Mutational analysis of a minibinder against a bacterial DUF1643 domain-containing protein

Target sequence: MRKGTDRSGAIFSDCENYRYSLWRIWDDDRPYVAFIGLNPSTADELKDDPTVARCRRYAEAWNYGGMYMLNLFAFRATQPEVMKGAKDPVGRDNDKRIMSVVKEAGLVMAIWGNHGAHRNRSVEVMGWLKNLNCLKVNKSGEPCHPLYLKKNLKPKPFAGVQRLKARVPA

Starting binder sequence (63 residues): QRRRKREILAAAIRSRNKDDIVDALDEFGDDDDDDFFPITDDDDFIDALANGDYDEALRLLEQ

Predicted complex (target, then binder):
Amino acid sequence: MRKGTDRSGAIFSDCENYRYSLWRIWDDDRPYVAFIGLNPSTADELKDDPTVARCRRYAEAWNYGGMYMLNLFAFRATQPEVMKGAKDPVGRDNDKRIMSVVKEAGLVMAIWGNHGAHRNRSVEVMGWLKNLNCLKVNKSGEPCHPLYLKKNLKPKPFAGVQRLKARVPA
Amino acid sequence: QRRRKREILAAAIRSRNKDDIVDALDEFGDDDDDDFFPITDDDDFIDALANGDYDEALRLLEQ
Repeated sequence: MRKGTDRSGAIFSDCENYRYSLWRIWDDDRPYVAFIGLNPSTADELKDDPTVARCRRYAEAWNYGGMYMLNLFAFRATQPEVMKGAKDPVGRDNDKRIMSVVKEAGLVMAIWGNHGAHRNRSVEVMGWLKNLNCLKVNKSGEPCHPLYLKKNLKPKPFAGVQRLKARVPA
Repeated sequence: QRRRKREILAAAIRSRNKDDIVDALDEFGDDDDDDFFPITDDDDFIDALANGDYDEALRLLEQ
């Protein structure tokens, strides 16, 4: 179910337990950034959450014209433990939506954090993607979540995919 | 100056307010040419904050 406008919107499942994409477009003449997070929290077609707001500021600072928020798991939850307990945390339409959005993106950013290793999902998604970028790489090899990172960071290539298969405690 | 910023960050984490935590962390990044703020780049600390594990974040900060 598509909600909002071409400039500010989101796609949810019919049951609304899944959010497959969210977008904010402020300049159609510039490419957008596709961010791939862990799972949706509280943002919707009108309202940003802190993570979406931070990502928007990064995309603006990098001179892009918009952003999409995608997720490894489309299941809406404010806590990773709730998402990890869901029977189908990915969602039926999530893979197709990720692929369609990243195909046209000017930049693809991995931001899903250490929980991206859940069900080997980060490795699975990275198997279909090329030219991923990140802000910072954690000791685990997973890309860092953006919310609490410095505001002046720039994208860098993310090449550590294969070493993410086994999460190693610090 | 650094001690004051650390105390503000700790207070923000104790409040569990994401906006206050972001503001406190941004103060470390704006006026410092020095890499002597290693906790703000520590991925265990950042991950603890991102997961809402504020007790662990405080433990790491006050180490």

The site on the DUF1643 protein consisted mostly of loops. Target Leu147, Tyr148 and Leu149 formed a hydrophobic patch, met by binder helices 2 and 3. Around it, target Arg54, Lys139, Lys150 and Lys151 paired with acidic binder side chains. Below, residues not marked as the target's belong to the binder.

All structures and binding effects, however plausible, were computed rather than measured. Each variant was made from and compared with the reference, the best design up to that point.

1. In helix 3, Asp47 was mutated to Ser and Leu49 to Ile. Asp47 had hydrogen-bonded to target Asn114, and Leu49 had rested against target Tyr148. For this variant, predicted binding was worse, and the starting design remained the reference. No reliable bound arrangement emerged, so the loss could not be traced to either the shorter serine or the differently branched isoleucine.

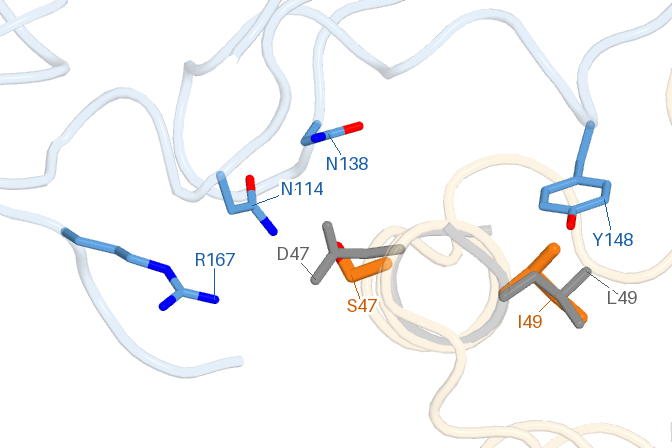
Asp47 to Ser and Leu49 to Ile, overlaid on the earlier pose, with old side chains in gray, new ones in orange and target residues, including Asn114, Asn138 and Tyr148, in blue. Here and below, any dashes link polar atoms that lie close in one sampled model; the text follows the consensus of the predictions, so the two can differ.

2. Lys18 in helix 2 was mutated to Pro, and Asp43 in helix 3 to Thr. Lys18 had contacted target Pro50, while Asp43 had lain against target Asn138 and Lys139, hydrogen-bonding to the latter's backbone. Given both mutations, the binder was predicted to bind far better and became the reference. Pro18 kept the contact with target Pro50, and Thr43 settled against target Lys136 and Asn138. Asp47 gained a hydrogen bond to the backbone of target Asn114, and Asn51 reached target Pro80. Helix 3 may have been better seated, although neither mutation was tested alone.

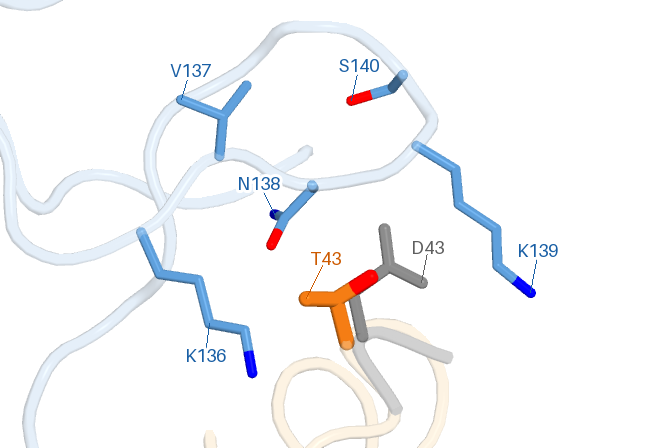
Asp43 to Thr, beside target Lys136, Asn138 and Lys139.

3. Gly29 in helix 2 was mutated to Glu, with Asp47 to Asn and Asn51 to Asp in helix 3. Gly29 had lacked a stable partner, Asp47 had bonded to target Asn114, and Asn51 had touched target Pro80 and bonded to target His115. Once these were introduced, the design became a tighter binder in the prediction, and all three were carried forward. Glu29 lay along target Lys150, Lys151 and Asn152, hydrogen-bonding to the backbone of the last two, and Asp30 regained its starting salt bridge with target Lys151. Asn47 switched to target Asn138, while Asp51 still bonded to target His115. Anchoring a carboxylate on this basic loop plausibly helped, but its share was not separable.

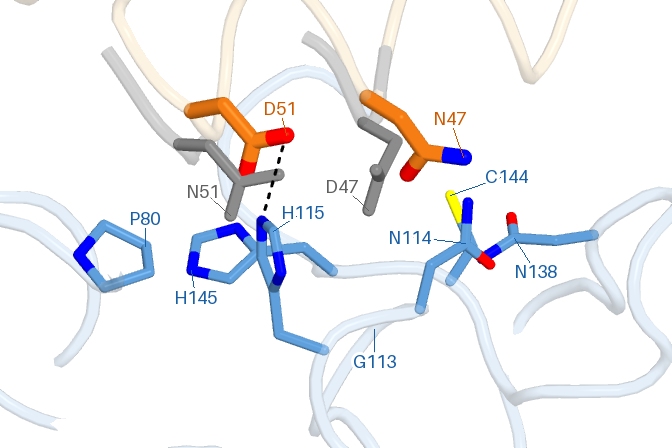
Asp47 to Asn and Asn51 to Asp, with target Pro80, Asn114, His115 and Asn138.

4. Ile21 to Leu and Asp26 to Arg, both in helix 2, were combined with Asp51 to Asn. Ile21 had contacted target Tyr148, Asp26 had paired with target Arg54 and touched target Lys151, and Asp51 had bonded to target His115. Due to these mutations, the modelled interaction was severely undermined, and the reference stood. The binder could not be placed with confidence. Repulsion between Arg26 and the basic target residues nearby was a reasonable but unconfirmed explanation.

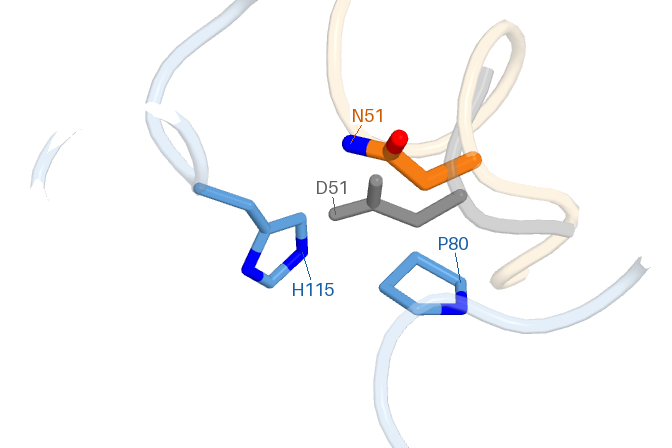
Asp51 to Asn, overlaid on the earlier pose near target Pro80 and His115.

5. Thr40, in the loop before helix 3, was mutated to Leu, and Ile46, within that helix, to Thr. Thr40 had only grazed target Lys150, whereas Ile46 had packed against target Tyr148 and Leu149. For this variant, the computed interface was far worse, and it was discarded. Leu40 remained peripheral, and Thr46 retained only target Leu149. A smaller, polar side chain probably covered the hydrophobic patch poorly.

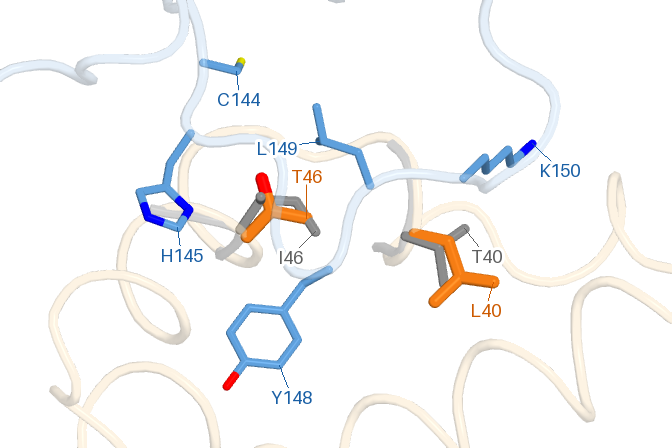
Thr40 to Leu and Ile46 to Thr, with target Tyr148, Leu149 and Lys150.

6. Leu49, which had rested on target Tyr148, was mutated to Arg. Given this single mutation, the binder was expected to bind far worse, and the leucine was kept. Arg49 still reached target Tyr148, but the binder shifted. Glu29 lost its bond to the backbone of target Asn152, and Asp30 and Asp41 lost their salt bridges to target Lys151 and Lys150, respectively. A long cationic side chain apparently did not suit a nonpolar patch bordered by lysines.

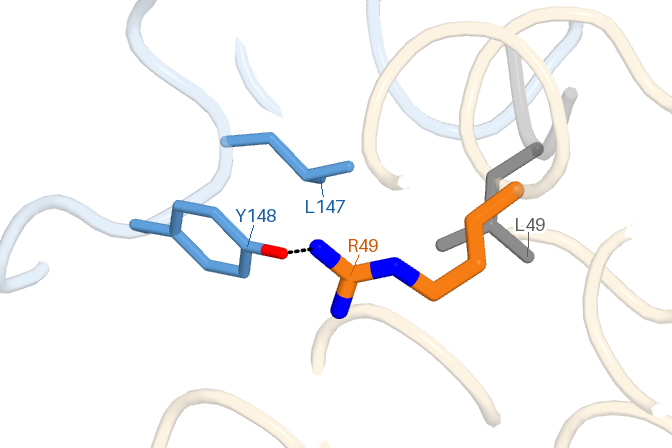
Leu49 to Arg near target Leu147 and Tyr148, with the old binder overlaid on the new pose.

7. Val22 in helix 2 was mutated to Lys, Glu29 to Leu and Ile46 to Leu. Val22 had covered target Leu147 and Tyr148, Glu29 had held the target loop from Lys150 to Asn152, and Ile46 had met target Tyr148 and Leu149. Once these were introduced, the design became a much weaker predicted binder and was dropped. Lys22 merely brushed target Tyr148, Leu29 touched only target Lys150, and Leu46 only target Tyr148. Thinner hydrophobic packing and the missing hydrogen bonds may both have contributed.

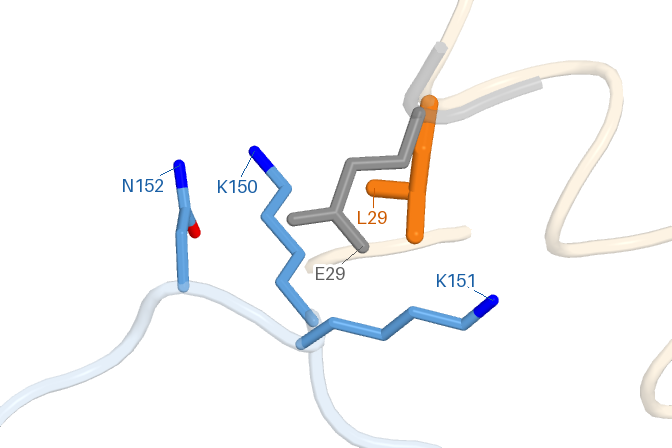
Glu29 to Leu, with target Lys150, Lys151 and Asn152.

8. Asp19 to Gly and Asp30 to Asn in helix 2 accompanied Asp41 to Ser in the following loop. Asp19 had skimmed target Pro50, and Asp30 had paired with target Lys151. Asp41 had made a backbone hydrogen bond to target Lys136 and a salt bridge with target Lys150. Due to these mutations, the predicted interaction was undermined, and none was retained. Gly19 and Asn30 had no lasting contacts, and Ser41 scarcely reached its former partners. Removing three negative charges likely reduced attraction to this basic surface.

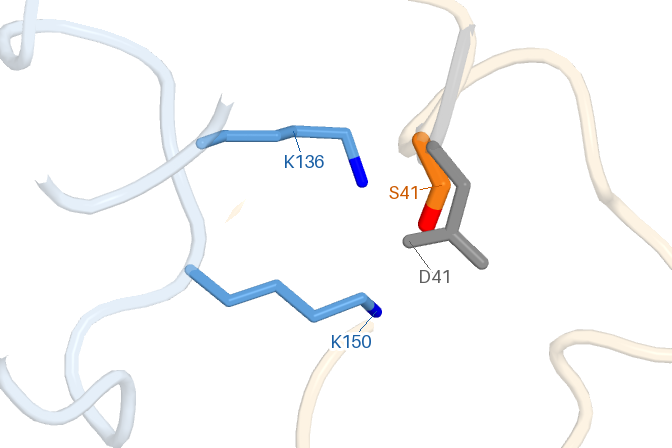
Asp41 to Ser, with target Lys136 and Lys150.

9. Thr40 to Leu was paired with Ala50 to Val in helix 3. Thr40 had been at the fringe of target Lys150, and Ala50 had sat against target His145. For this variant, predicted binding was essentially unchanged, so the reference stayed. Leu40 remained marginal, while Val50 touched target Tyr148 as well as target His145. There seemed to be room for a larger side chain, though the pair brought no net benefit.

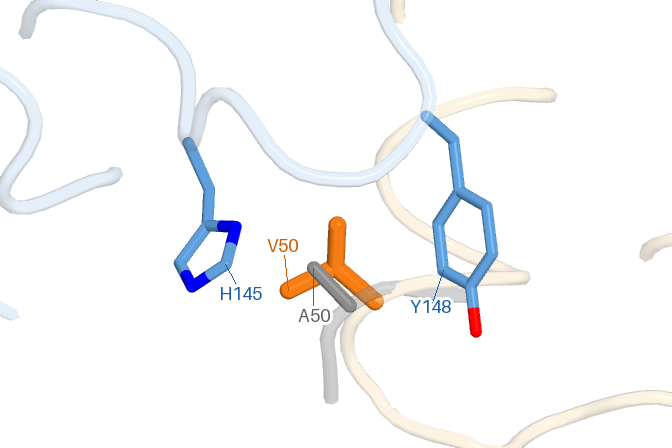
Ala50 to Val, with target His145 and Tyr148.

10. Pro18, which had contacted target Pro50, was returned to Lys, and Ala50, beside target His145, was mutated to Ile. Given these mutations, the binder was expected to bind about as well as before, and they were not adopted. Lys18 reached target Pro50 and Leu147, and Ile50 reached target His145 and Tyr148. Unless opposing effects cancelled, proline was not essential at position 18.

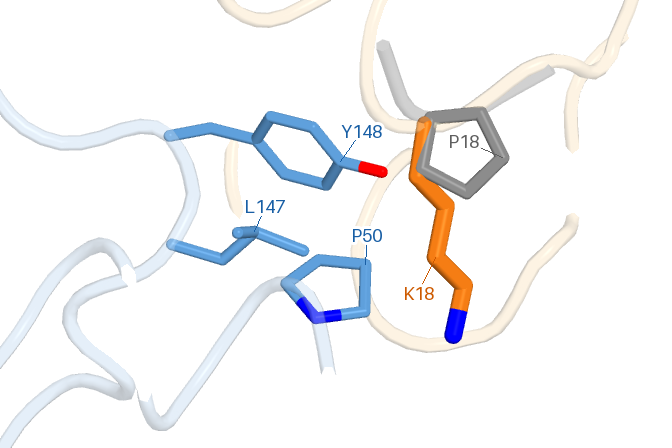
Pro18 to Lys, with target Pro50, Leu147 and Tyr148.

11. Thr40 to Leu, Ile46 to Thr and Ala50 to Val were combined. Thr40 had grazed target Lys150, Ile46 had covered target Tyr148 and Leu149, and Ala50 had met target His145. Once these were introduced, the design became a weaker binder in the model and was set aside. Leu40 brushed target Lys136, Thr46 kept both partners, and Val50 added target Tyr148. Only Thr46 distinguished this from variant 9, suggesting that threonine could touch the patch without replacing isoleucine's nonpolar bulk.

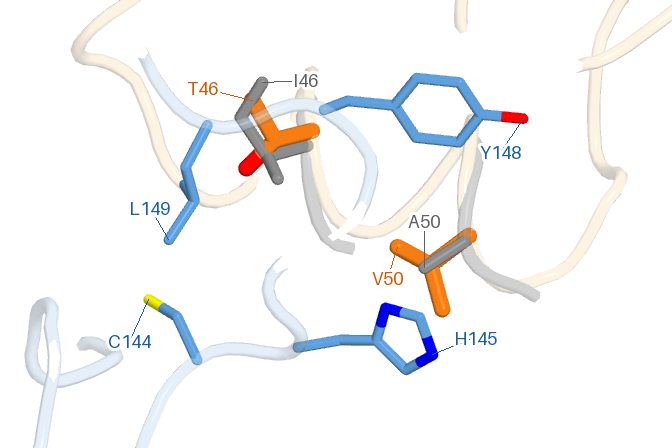
Ile46 to Thr and Ala50 to Val, with target Cys144, His145, Tyr148 and Leu149.

12. Val22 was mutated to Ala, Glu29 to Gly and Asp41 to Glu. Val22 had contacted target Leu147 and Tyr148, Glu29 had bonded to target Lys151 and Asn152, and Asp41 had linked target Lys136 and Lys150. Due to these mutations, the computed interaction was greatly undermined, and the reference was kept. Glu41 preserved its links and added a salt bridge with target Lys136. However, Ala22 and Gly29 made only glancing contacts, and Asp30 lost its salt bridge. These losses along helix 2 probably outweighed the extra charge pair.

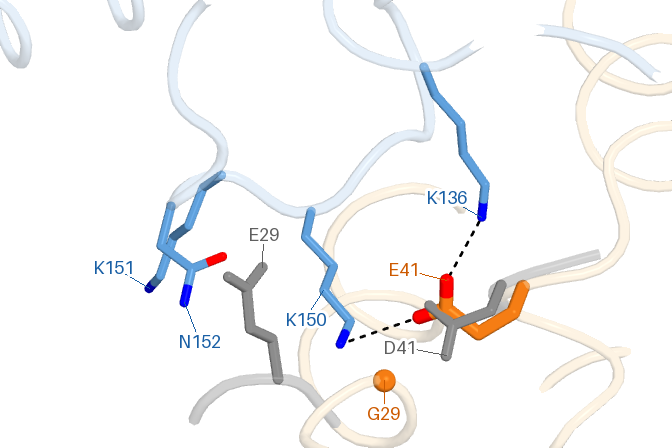
Glu29 to Gly and Asp41 to Glu, with target Lys136, Lys150, Lys151 and Asn152.

13. Asp41, with its backbone hydrogen bond to target Lys136 and salt bridge to target Lys150, was mutated to Pro. For this variant, predicted binding was far worse, and the aspartate stayed. Pro41 made no stable contact. Thr43 also left target Lys136, Asp30 lost its salt bridge, and Glu29 lost its bond to the backbone of target Asn152. Proline lacks both a charge and an amide hydrogen and restricts the backbone, any of which could have unsettled the loop.

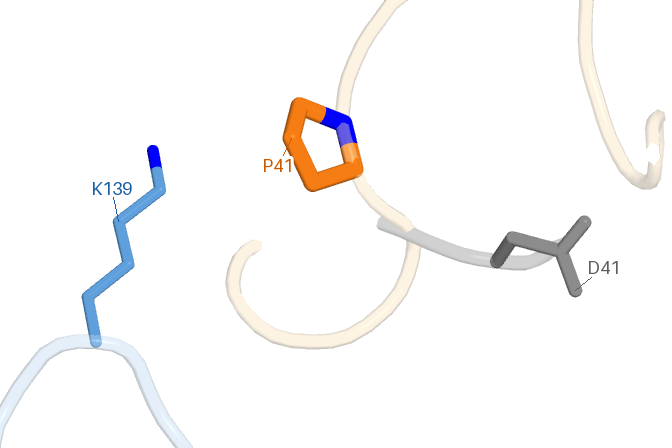
Asp41 to Pro near target Lys139, with the old binder overlaid on the new pose.

14. Asp26, which had paired with target Arg54 and leaned on target Lys151, was mutated to Glu. Given this mutation, the binder was predicted to bind worse, and it was not kept. The salt bridge survived, but Glu26 no longer touched target Lys151, and Glu29 lost its bond to the backbone of target Asn152. Side-chain length therefore appeared to matter even with the charge conserved.

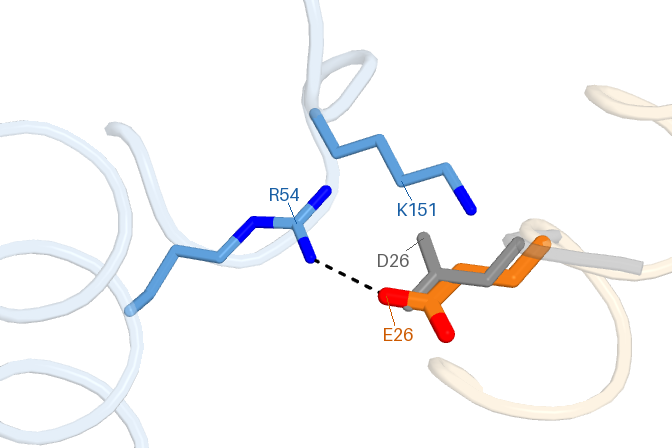
Asp26 to Glu, with target Arg54 and Lys151.

15. Asn17, in the loop before helix 2 and without a persistent target contact, was mutated to Ser. Once serine was introduced, the design became a tighter predicted binder and the new reference. Ser17 had no stable partner either, so its contacts did not explain the gain. An indirect effect on the start of helix 2 was possible.

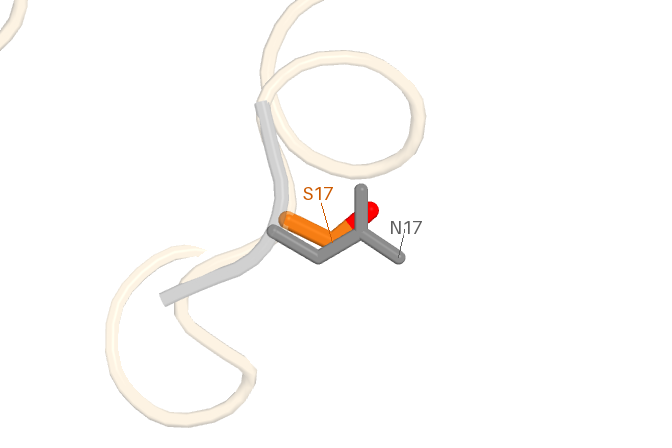
Asn17 to Ser, with no target residue close enough to be drawn.

16. Ile46, which in the new reference lay against target Cys144, Tyr148 and Leu149, was mutated to Tyr. Due to this mutation, the modelled interaction was strongly undermined, and isoleucine was retained. Tyr46 kept target Tyr148 and Leu149 but not target Cys144. Asp26 also parted from target Lys151, and Glu29 lost packing and a hydrogen bond with target Asn152. The ring was probably too large to fit without disturbing helix 2's contacts.

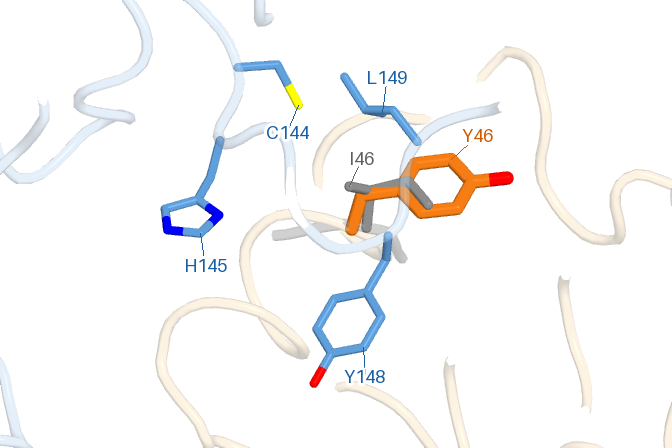
Ile46 to Tyr, with target Cys144, His145, Tyr148 and Leu149.

17. Asp19 was mutated to Ala and Ile46 to Thr. Asp19 had lightly touched target Pro50, and Ile46 had spanned target Cys144, Tyr148 and Leu149. For this variant, computed binding was worse, and the reference stood. The binder adopted a different pose, with the Ala19 backbone hydrogen-bonded to target Arg57 and Thr46 touching and hydrogen-bonding to target Tyr148. The new polar bonds seemingly did not compensate for the lost nonpolar packing.

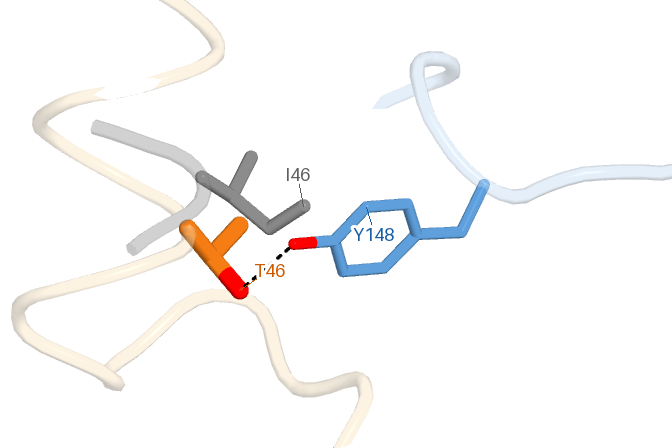
Ile46 to Thr near target Tyr148, with the old binder overlaid on the new pose.

18. Thr40 to Leu and Ala50 to Val were tested again, now alongside Ser17. Thr40 had skirted target Lys150, and Ala50 had contacted target His145. Given this pair, the binder was expected to bind worse, and neither was adopted. Leu40 had no lasting contact, while Val50 again added target Tyr148. The contacts offered little explanation for the difference from variant 9.

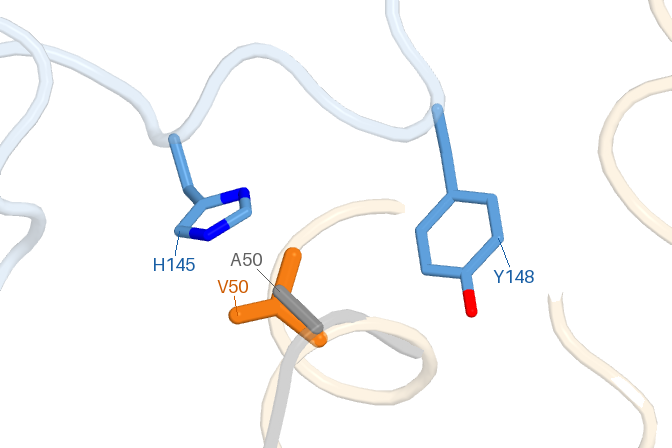
Ala50 to Val, beside target His145 and Tyr148.

19. Ser15 in helix 1 was mutated to Thr, and Thr40 to Leu. Ser15 had lacked a stable target partner, and Thr40 had just reached target Lys150. Once both were introduced, the design became a weaker predicted binder, leaving the reference unchanged. Contacts at both positions stayed as they were and did not account for the loss.

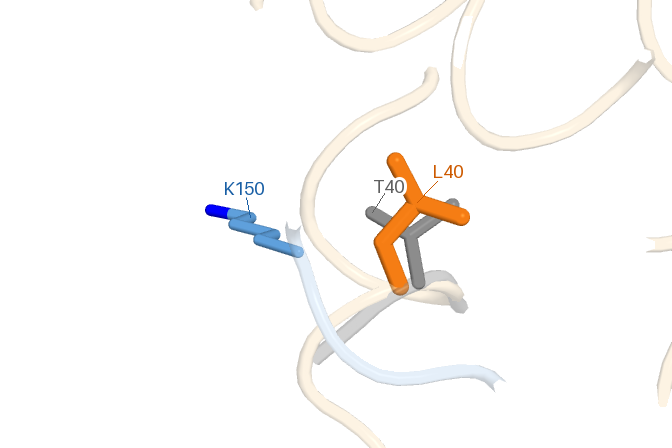
Thr40 to Leu, with target Lys150.

The best design overall was variant 15: QRRRKREILAAAIRSRSPDDIVDALDEFEDDDDDDFFPITDDTDFINALADGDYDEALRLLEQ

It carried Asn17 to Ser, Lys18 to Pro, Gly29 to Glu, Asp43 to Thr, Asp47 to Asn and Asn51 to Asp. Its interface was modelled with confidence, and it was predicted to bind far better than the starting design.

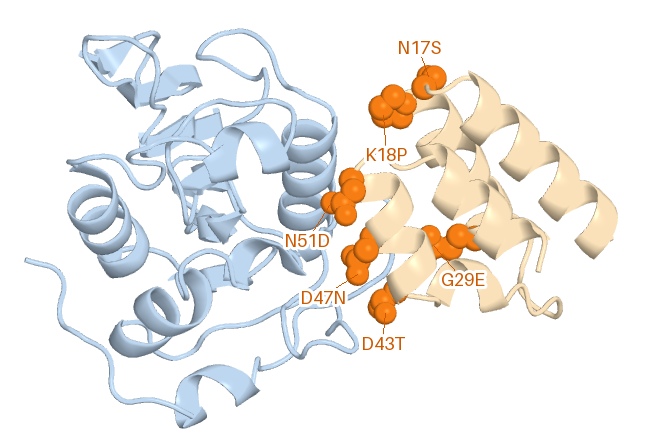
The final complex, with the target in pale blue, the binder in pale orange and side chains that differ from the start as orange spheres.

The predictions favored an aliphatic core around target Tyr148, supplied by Ile21, Val22, Leu25, Ile46 and Leu49. Tyrosine at 46 and arginine at 49 were each strongly disfavored alone, and every combination that replaced Ile46 or Val22 also fared worse. Alanine sufficed at position 50, against target His145.

Around that core, the predictions favored acidic side chains: Asp26 for target Arg54, Glu29 for the backbone of target Lys151 and Asn152, Asp30 for target Lys151 and Asp41 for target Lys150. Asp44 paired with target Lys139 but was never varied. The favored helix 3 also carried compact polar residues, Thr43 and Asn47 near target Asn138 and Asp51 at target His115, each introduced alongside other mutations. Away from the interface, serine was preferred to asparagine at 17. The predictions argued against lengthening Asp26, placing proline at 41, stripping acidic residues from the rim, or treating an added contact as a gain in itself.